A lysine on a helix of the target, a bacterial ribosome-associated protein, sits among the residues gripped by an antibody Fv, where it pairs with heavy-chain glutamates. Beside it lie a phenylalanine and a glycine-rich loop leading into another helix.

Target sequence: MPPRSPIPQPVIVRAVPIELCQFLKFGGLTGTGGEAKQVISQGLVTLNGTVETQKRKKLLAGDQVTYDGKTLVVALA

Starting Fv: VH: QVQLVQSGAEVKKPGASVKVSCKGSGYTSTKSYIHWVRQAPGQRLEWIGEILPEVSVTKYNQKFKGRVTLTVDISASTAYMELSSLRSEDTAVYYCAREDSDSSIDIWGQGTLVTVSS VL: DVVMTQSPLSLPVTPGEPASISCRSSQSLLLSDGTSALNWYLQKPGQSPQLLIYGGSNRFSGVPDRFSGSGSGTDFTLKISRVEAEDVGVYYCMQYRNGTFTFGQGTKVEIK

A model of the two together, with the target as the first chain:
């Protein structure tokens, strides 16, 4: 199977910063904040193409988060 | 102790709006999602939506989109749910509830009865 | 949409006997850590719901050990090893897998 291309999907928030673990749960990439924290600490999440392990890393508009072949972009309303 | 205390019962006519408040105490409220859930007489619990106070991001059950607005007053540790264009089938007990990062929805308010009658 | 189906919808019980409630999801609730996005709640008469079991099988703080949850993915069971009079009420399962939240129909447990 060819790998999926990570096509960014915008996720609209009313304010930044938002924490990485909050964003994963809000964007639906994880079912809970706890799952989000776990997968971040395991090195399974990239932020702007680089593995990010800080669970509470603060995200700004335009930041791209990839997990499990899906990419979301922080979009400020 | 973690507590969510809701505003009192409301009686409304069809077409009106209602705004229910939910004051939290005993936890750091800005980083926990607050959910709203309702229960019509004899019916199952029904999720309305959620809000993350810190950044005021909201997600709504599609059934209620366009009629429900969730807001927060961070300084008062109070979340609000406003439901507009009320119908008789909106008669229900409305609950707020806190989300924990491990257990999801864990602590519930006492409920607010909203009665919509012609 | 995820559909949650409970059975039975009514469960008359004798105090001291075991009870079992089933919950089935139309989609897998499995999370990346091997737990399931499935909670159980008890709503006692005249009260708000209270959390019993989270993540499929984890007992919430303060919940007696006679309550246990089992199952994974799509099929879940709440068991009460010995029913007490205070256990009467309506039991609900809830899923939270994909950022949406859906409850089962409820199972009314009452003393016969």

All structures and binding outcomes here are computed predictions, and none has been measured. H: and L: mark the binder's heavy and light chains, and target residues have no prefix. Numbering is sequential along each chain, without an antibody scheme. Each candidate is made from, and compared with, the best design so far, called the parent.

## Candidate 1

H:Ser101, in CDR-H3, rests against Gly33 and shares a backbone hydrogen bond with Gly34. Is predicted binding diminished by H:S101D?

No; it is greatly enhanced, and this becomes the parent. The aspartate keeps those contacts, adding a backbone hydrogen bond to Thr32 and a salt bridge with Lys37. The new charge pair probably drives the gain.

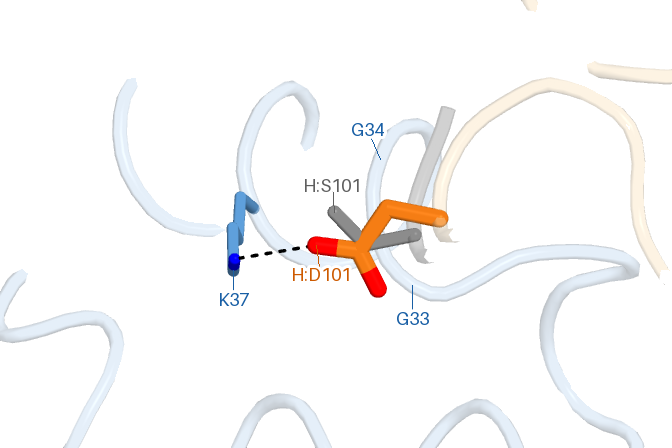
H:S101D is shown with the old side chain gray, the new one orange, and target residues Gly33, Gly34 and Lys37 blue. Dashes in these pictures mark polar contacts in a single prediction; only those that persist from model to model count as bonds in the text.

## Candidate 2

H:Lys31 pairs with Glu19 near Arg56, L:Asp33 grazes Gln38, and L:Tyr96 lies against Gly31 and Thr32. Is H:K31D + L:D33Q + L:Y96H predicted to be affinity-enhancing, affinity-reducing or affinity-neutral?

Strongly affinity-reducing. L:Gln33 hydrogen-bonds to Gln38 and L:His96 still meets Thr32, but H:Asp31 faces the like charge of Glu19. The binder shifts, losing contacts with Phe26 and Val13. Repulsion may contribute, though no edit is tested alone.

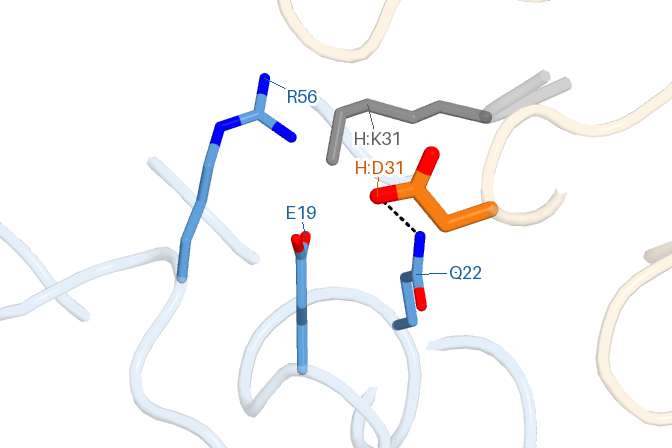
H:K31D is shown with Glu19, Gln22 and Arg56.

## Candidate 3

L:Asn98, in CDR-L3, only brushes Gly28. What is the expected affinity change for L:N98Y?

A decrease. The tyrosine finds no lasting contact, so its ring seems to add bulk without gaining a partner.

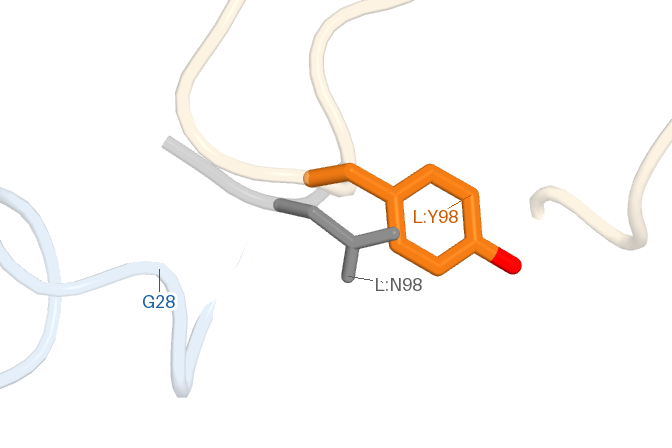
L:N98Y is shown with Gly28.

## Candidate 4

H:Thr28 has no stable target contact, while L:Arg97 skims the loop from Gly28 to Gly31. Is H:T28D + L:R97L favourable or unfavourable for modelled binding?

Highly unfavourable. Neither new residue engages the target. Leucine cannot offer arginine's side-chain hydrogen bonds to the loop backbone, which may matter, but either edit could be responsible.

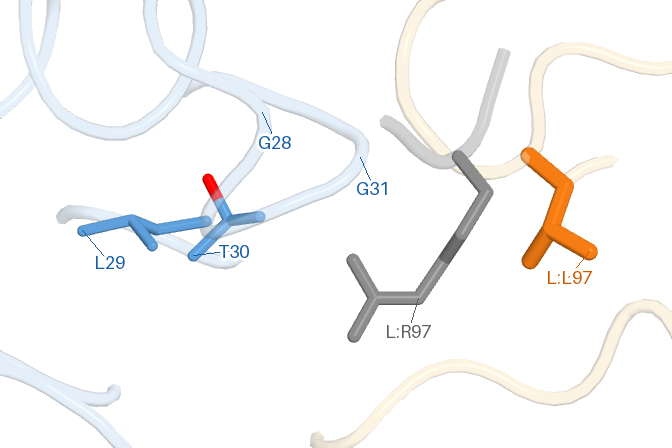
L:R97L is shown with Gly28, Leu29, Thr30 and Gly31.

## Candidate 5

H:Glu54, in CDR-H2, sits near the similarly charged Glu19, and L:Asn98 brushes Gly28. Does H:E54N + L:N98Q improve predicted recognition of the target?

No, recognition worsens sharply. H:Asn54 lightly touches Gln22, and L:Gln98 still grazes Gly28. Removing a like charge might seem helpful, and the contacts do not explain the loss.

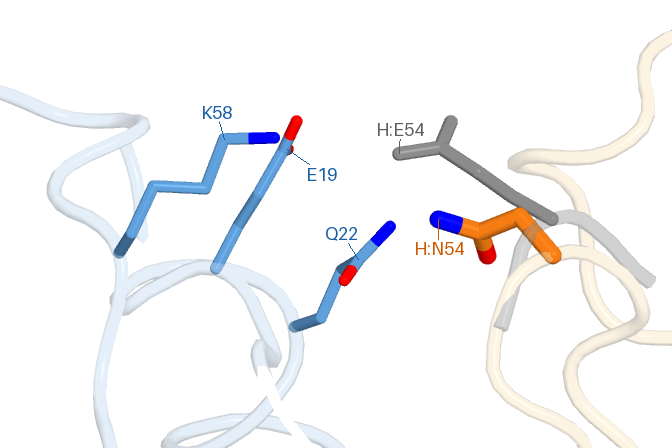
H:E54N is shown with Glu19, Gln22 and Lys58.

## Candidate 6

H:Glu54 lies near Glu19, while H:Glu99, in CDR-H3, leans on Lys25 and forms a salt bridge with it. Any predicted binding benefit from H:E54H + H:E99W?

None. The pair is a severe liability. The binder cannot be placed reliably, so its new contacts are unknown. Replacing a charge partner of Lys25 with a bulky ring is a plausible cause.

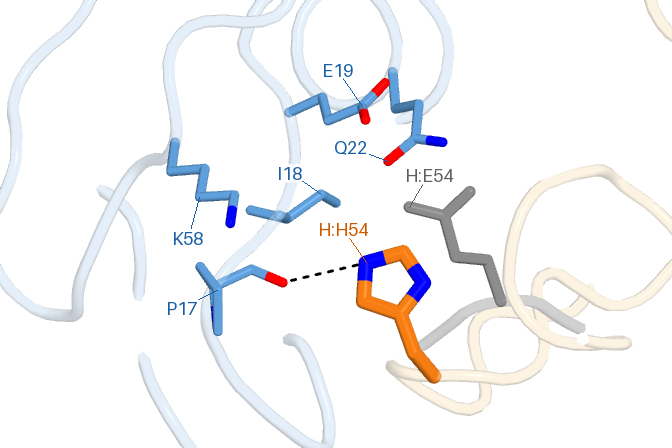
H:E54H is shown with Pro17, Ile18, Glu19, Gln22 and Lys58.

## Candidate 7

H:Asp102 grazes Thr32 and Gly34, while L:Asn98 and L:Gly99 just reach Gly28. Is computed binding diminished by H:D102S + L:N98G + L:G99R?

Yes, greatly. H:Ser102 brushes Thr32, L:Gly98 brushes Gly28, and L:Arg99 skims Phe26 through Gly28. Such faint contacts explain little, though moving a glycine could reshape CDR-L3.

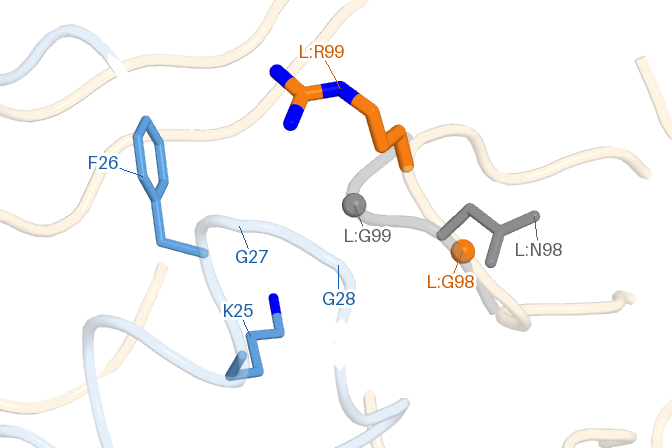
L:N98G + L:G99R is shown with Lys25, Phe26, Gly27 and Gly28.

## Candidate 8

The parent still has H:Asp102 grazing Thr32 and Gly34, and L:Asn98 grazing Gly28. Is H:D102R + L:N98Q expected to enhance affinity, reduce it or leave it alone?

To reduce it. H:Arg102 just reaches Thr32, and L:Gln98 just reaches Gly28. An acid at H:102 may better suit a site bearing Lys25 and Lys37, but its removal is never tested alone.

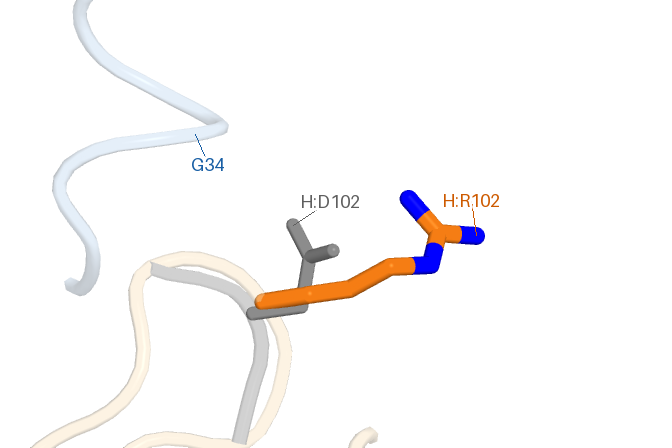
H:D102R is shown with Gly34.

## Candidate 9

H:Val57 rests on Val13 and Phe26, L:Ala37 makes no lasting contact, and L:Tyr96 lies against Gly31 and Thr32. What affinity change is expected for H:V57L + L:A37S + L:Y96H?

An increase, and all three edits carry forward. In a shifted pose, L:Ser37 and L:His96 hydrogen-bond to Glu35, H:Leu57 meets Phe26, and H:Glu99 gains contacts with Thr32 and Gly33. H:Lys31 loses its bridge to Glu19. Supplying donors to Glu35 probably helps, though credit belongs to the set.

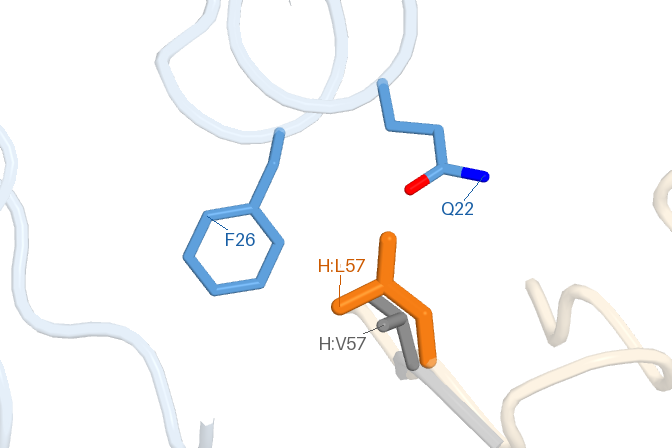
H:V57L is shown with Gln22 and Phe26, the old binder overlaid on the new pose.

## Candidate 10

H:Tyr33, in CDR-H1, lies against Lys25. Is H:Y33S favourable or unfavourable for predicted binding?

Very unfavourable. Serine hydrogen-bonds to Lys25 and H:Lys31 regains Glu19, but H:Asp101 no longer rests on Gly34. A small polar group apparently cannot replace a broad ring against the lysine.

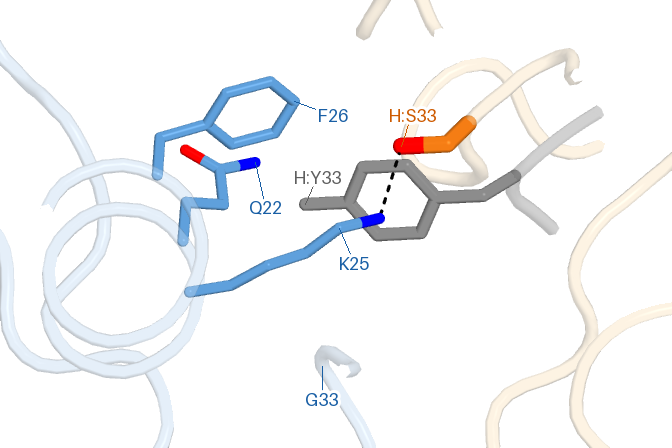
H:Y33S is shown with Gln22, Lys25, Phe26 and Gly33.

## Candidate 11

H:Lys31 now sits unpaired near the positive Arg56, and L:Asp33 grazes Gln38 and Gln42. Does H:K31D + L:D33Q improve modelled recognition?

Yes, recognition improves, and this becomes the parent. H:Asp31 forms a salt bridge with Arg56, while L:Gln33 remains peripheral. L:His96 and L:Arg97 gain backbone hydrogen bonds with Gly31. Both edits also appear in candidate 2, whose parent has a Glu19 bridge to lose. Here, with H:V57L + L:A37S present and the pose shifted, the charge reversal seems to turn repulsion into attraction.

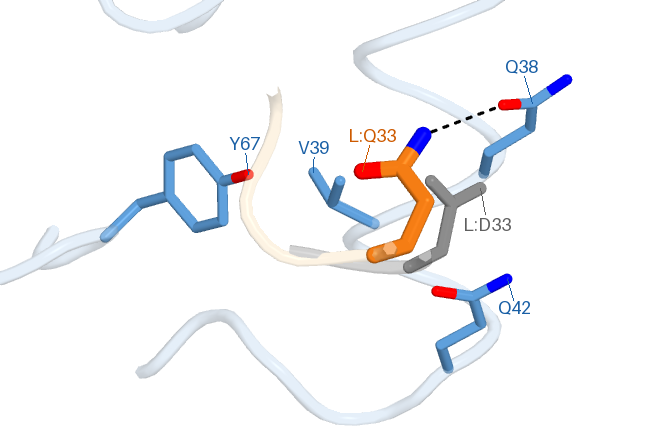
L:D33Q is shown with Gln38, Val39, Gln42 and Tyr67.

## Candidate 12

H:Leu57, in CDR-H2, presses against Phe26. Any predicted benefit from H:L57T?

None. It is a major liability. Threonine touches Val13 and Phe26 and hydrogen-bonds to the Arg14 backbone. However, H:Lys59 loses its bond to Lys25, H:Glu99 loses Thr32 and Gly33, and H:Asp31 approaches Glu19. These costs probably outweigh the local gains.

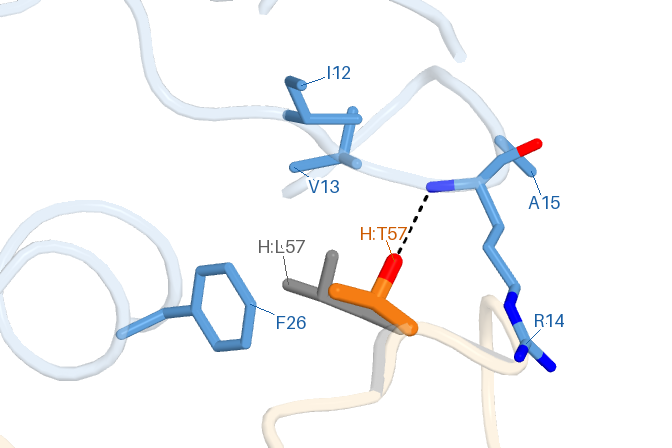
H:L57T is shown with Val13, Arg14 and Phe26, the old binder overlaid on the new pose.

## Candidate 13

H:Glu99 pairs with Lys25, rests on Thr32 and hydrogen-bonds to the Gly33 backbone. Is predicted binding diminished by H:E99S?

Yes, severely. Serine holds no lasting contact, the binder shifts, and L:Ser37 loses Glu35. A short, neutral side chain presumably cannot tie the lysine and the loop together.

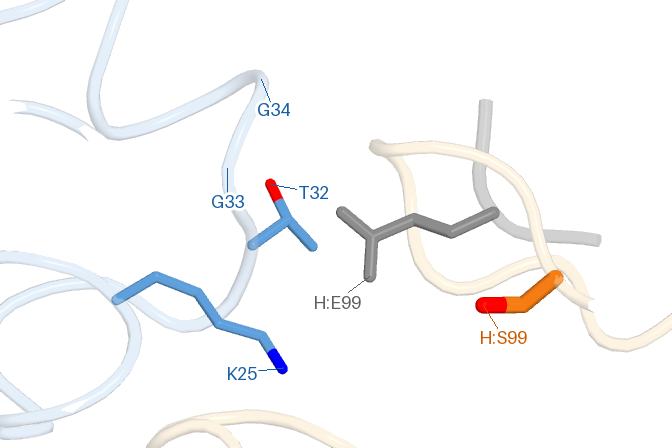
H:E99S is shown with Lys25, Thr32, Gly33 and Gly34.

## Candidate 14

H:Asp31 pairs with Arg56. Is H:D31W modelled as affinity-enhancing, affinity-reducing or affinity-neutral?

Strongly affinity-reducing. Tryptophan merely brushes Gln22, and L:Arg97 loses its backbone bond with Gly31. This single edit suggests that the Arg56 salt bridge matters in the present pose.

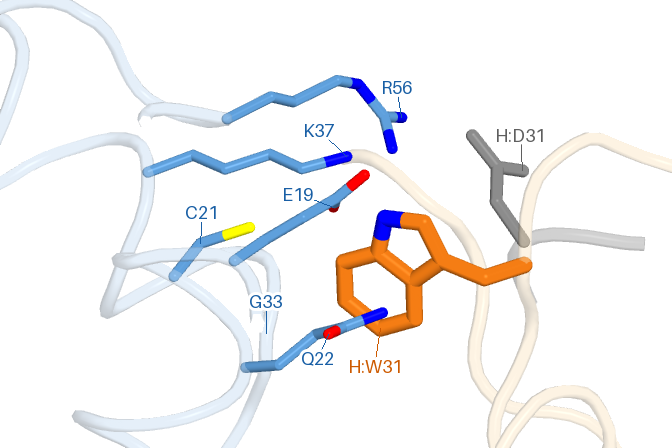
H:D31W is shown with Glu19, Gln22, Lys37 and Arg56.

## Candidate 15

H:Leu52 rests on Gln22, while L:His96 touches Thr32 and hydrogen-bonds to Glu35 and the Gly31 backbone. What is the expected affinity change for H:L52W + L:H96T?

A decrease, so the parent stands. H:Trp52 keeps Gln22 and L:Thr96 keeps Thr32 and Glu35, but its Gly31 bond goes, as does the bond from H:Lys59 to Phe26. New contacts with Arg56 and Gln38 apparently do not compensate, and neither edit can be singled out.

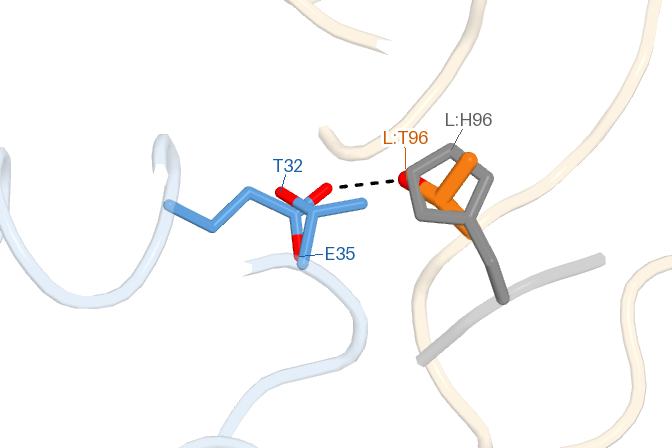
L:H96T is shown with Thr32 and Glu35.

## What the predictions favour

Candidate 11 is the best design, with far better predicted binding than the start and a confidently modelled interface. It carries H:K31D + H:V57L + H:S101D + L:D33Q + L:A37S + L:Y96H.

Final Fv: VH: QVQLVQSGAEVKKPGASVKVSCKGSGYTSTDSYIHWVRQAPGQRLEWIGEILPEVSLTKYNQKFKGRVTLTVDISASTAYMELSSLRSEDTAVYYCAREDDDSSIDIWGQGTLVTVSS VL: DVVMTQSPLSLPVTPGEPASISCRSSQSLLLSQGTSSLNWYLQKPGQSPQLLIYGGSNRFSGVPDRFSGSGSGTDFTLKISRVEAEDVGVYYCMQHRNGTFTFGQGTKVEIK

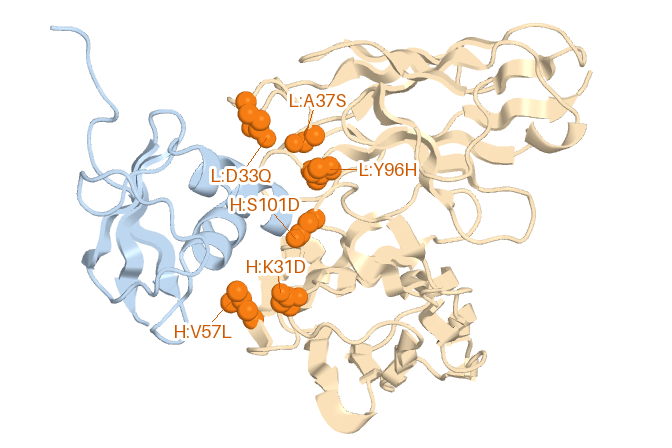
The final complex is shown with the target pale blue, the binder pale orange, and side chains that differ from the start as orange spheres.

The predictions favour acids facing the target's positive charges: H:Glu50 and H:Glu99 at Lys25, H:Asp101 at Lys37 and, where the pose allows, H:Asp31 and H:Glu54 at Arg56. They also favour nonpolar packing nearby, with the H:Tyr33 ring on Lys25 and H:Leu57 on Phe26.

Hydrogen bonds complete the favoured interface. L:Ser37 and L:His96 serve Glu35, L:His96 and L:Arg97 hold the Gly31 backbone, and H:Lys59 holds the backbone of Lys25 and Phe26. L:Arg97 also pairs with Asp68.

The predictions argue against shrinking H:Tyr33 or H:Glu99 to serine, putting threonine at H:57, or adding large rings at H:31 or L:98. They also suggest judging each new contact alongside what the rest of the interface gives up.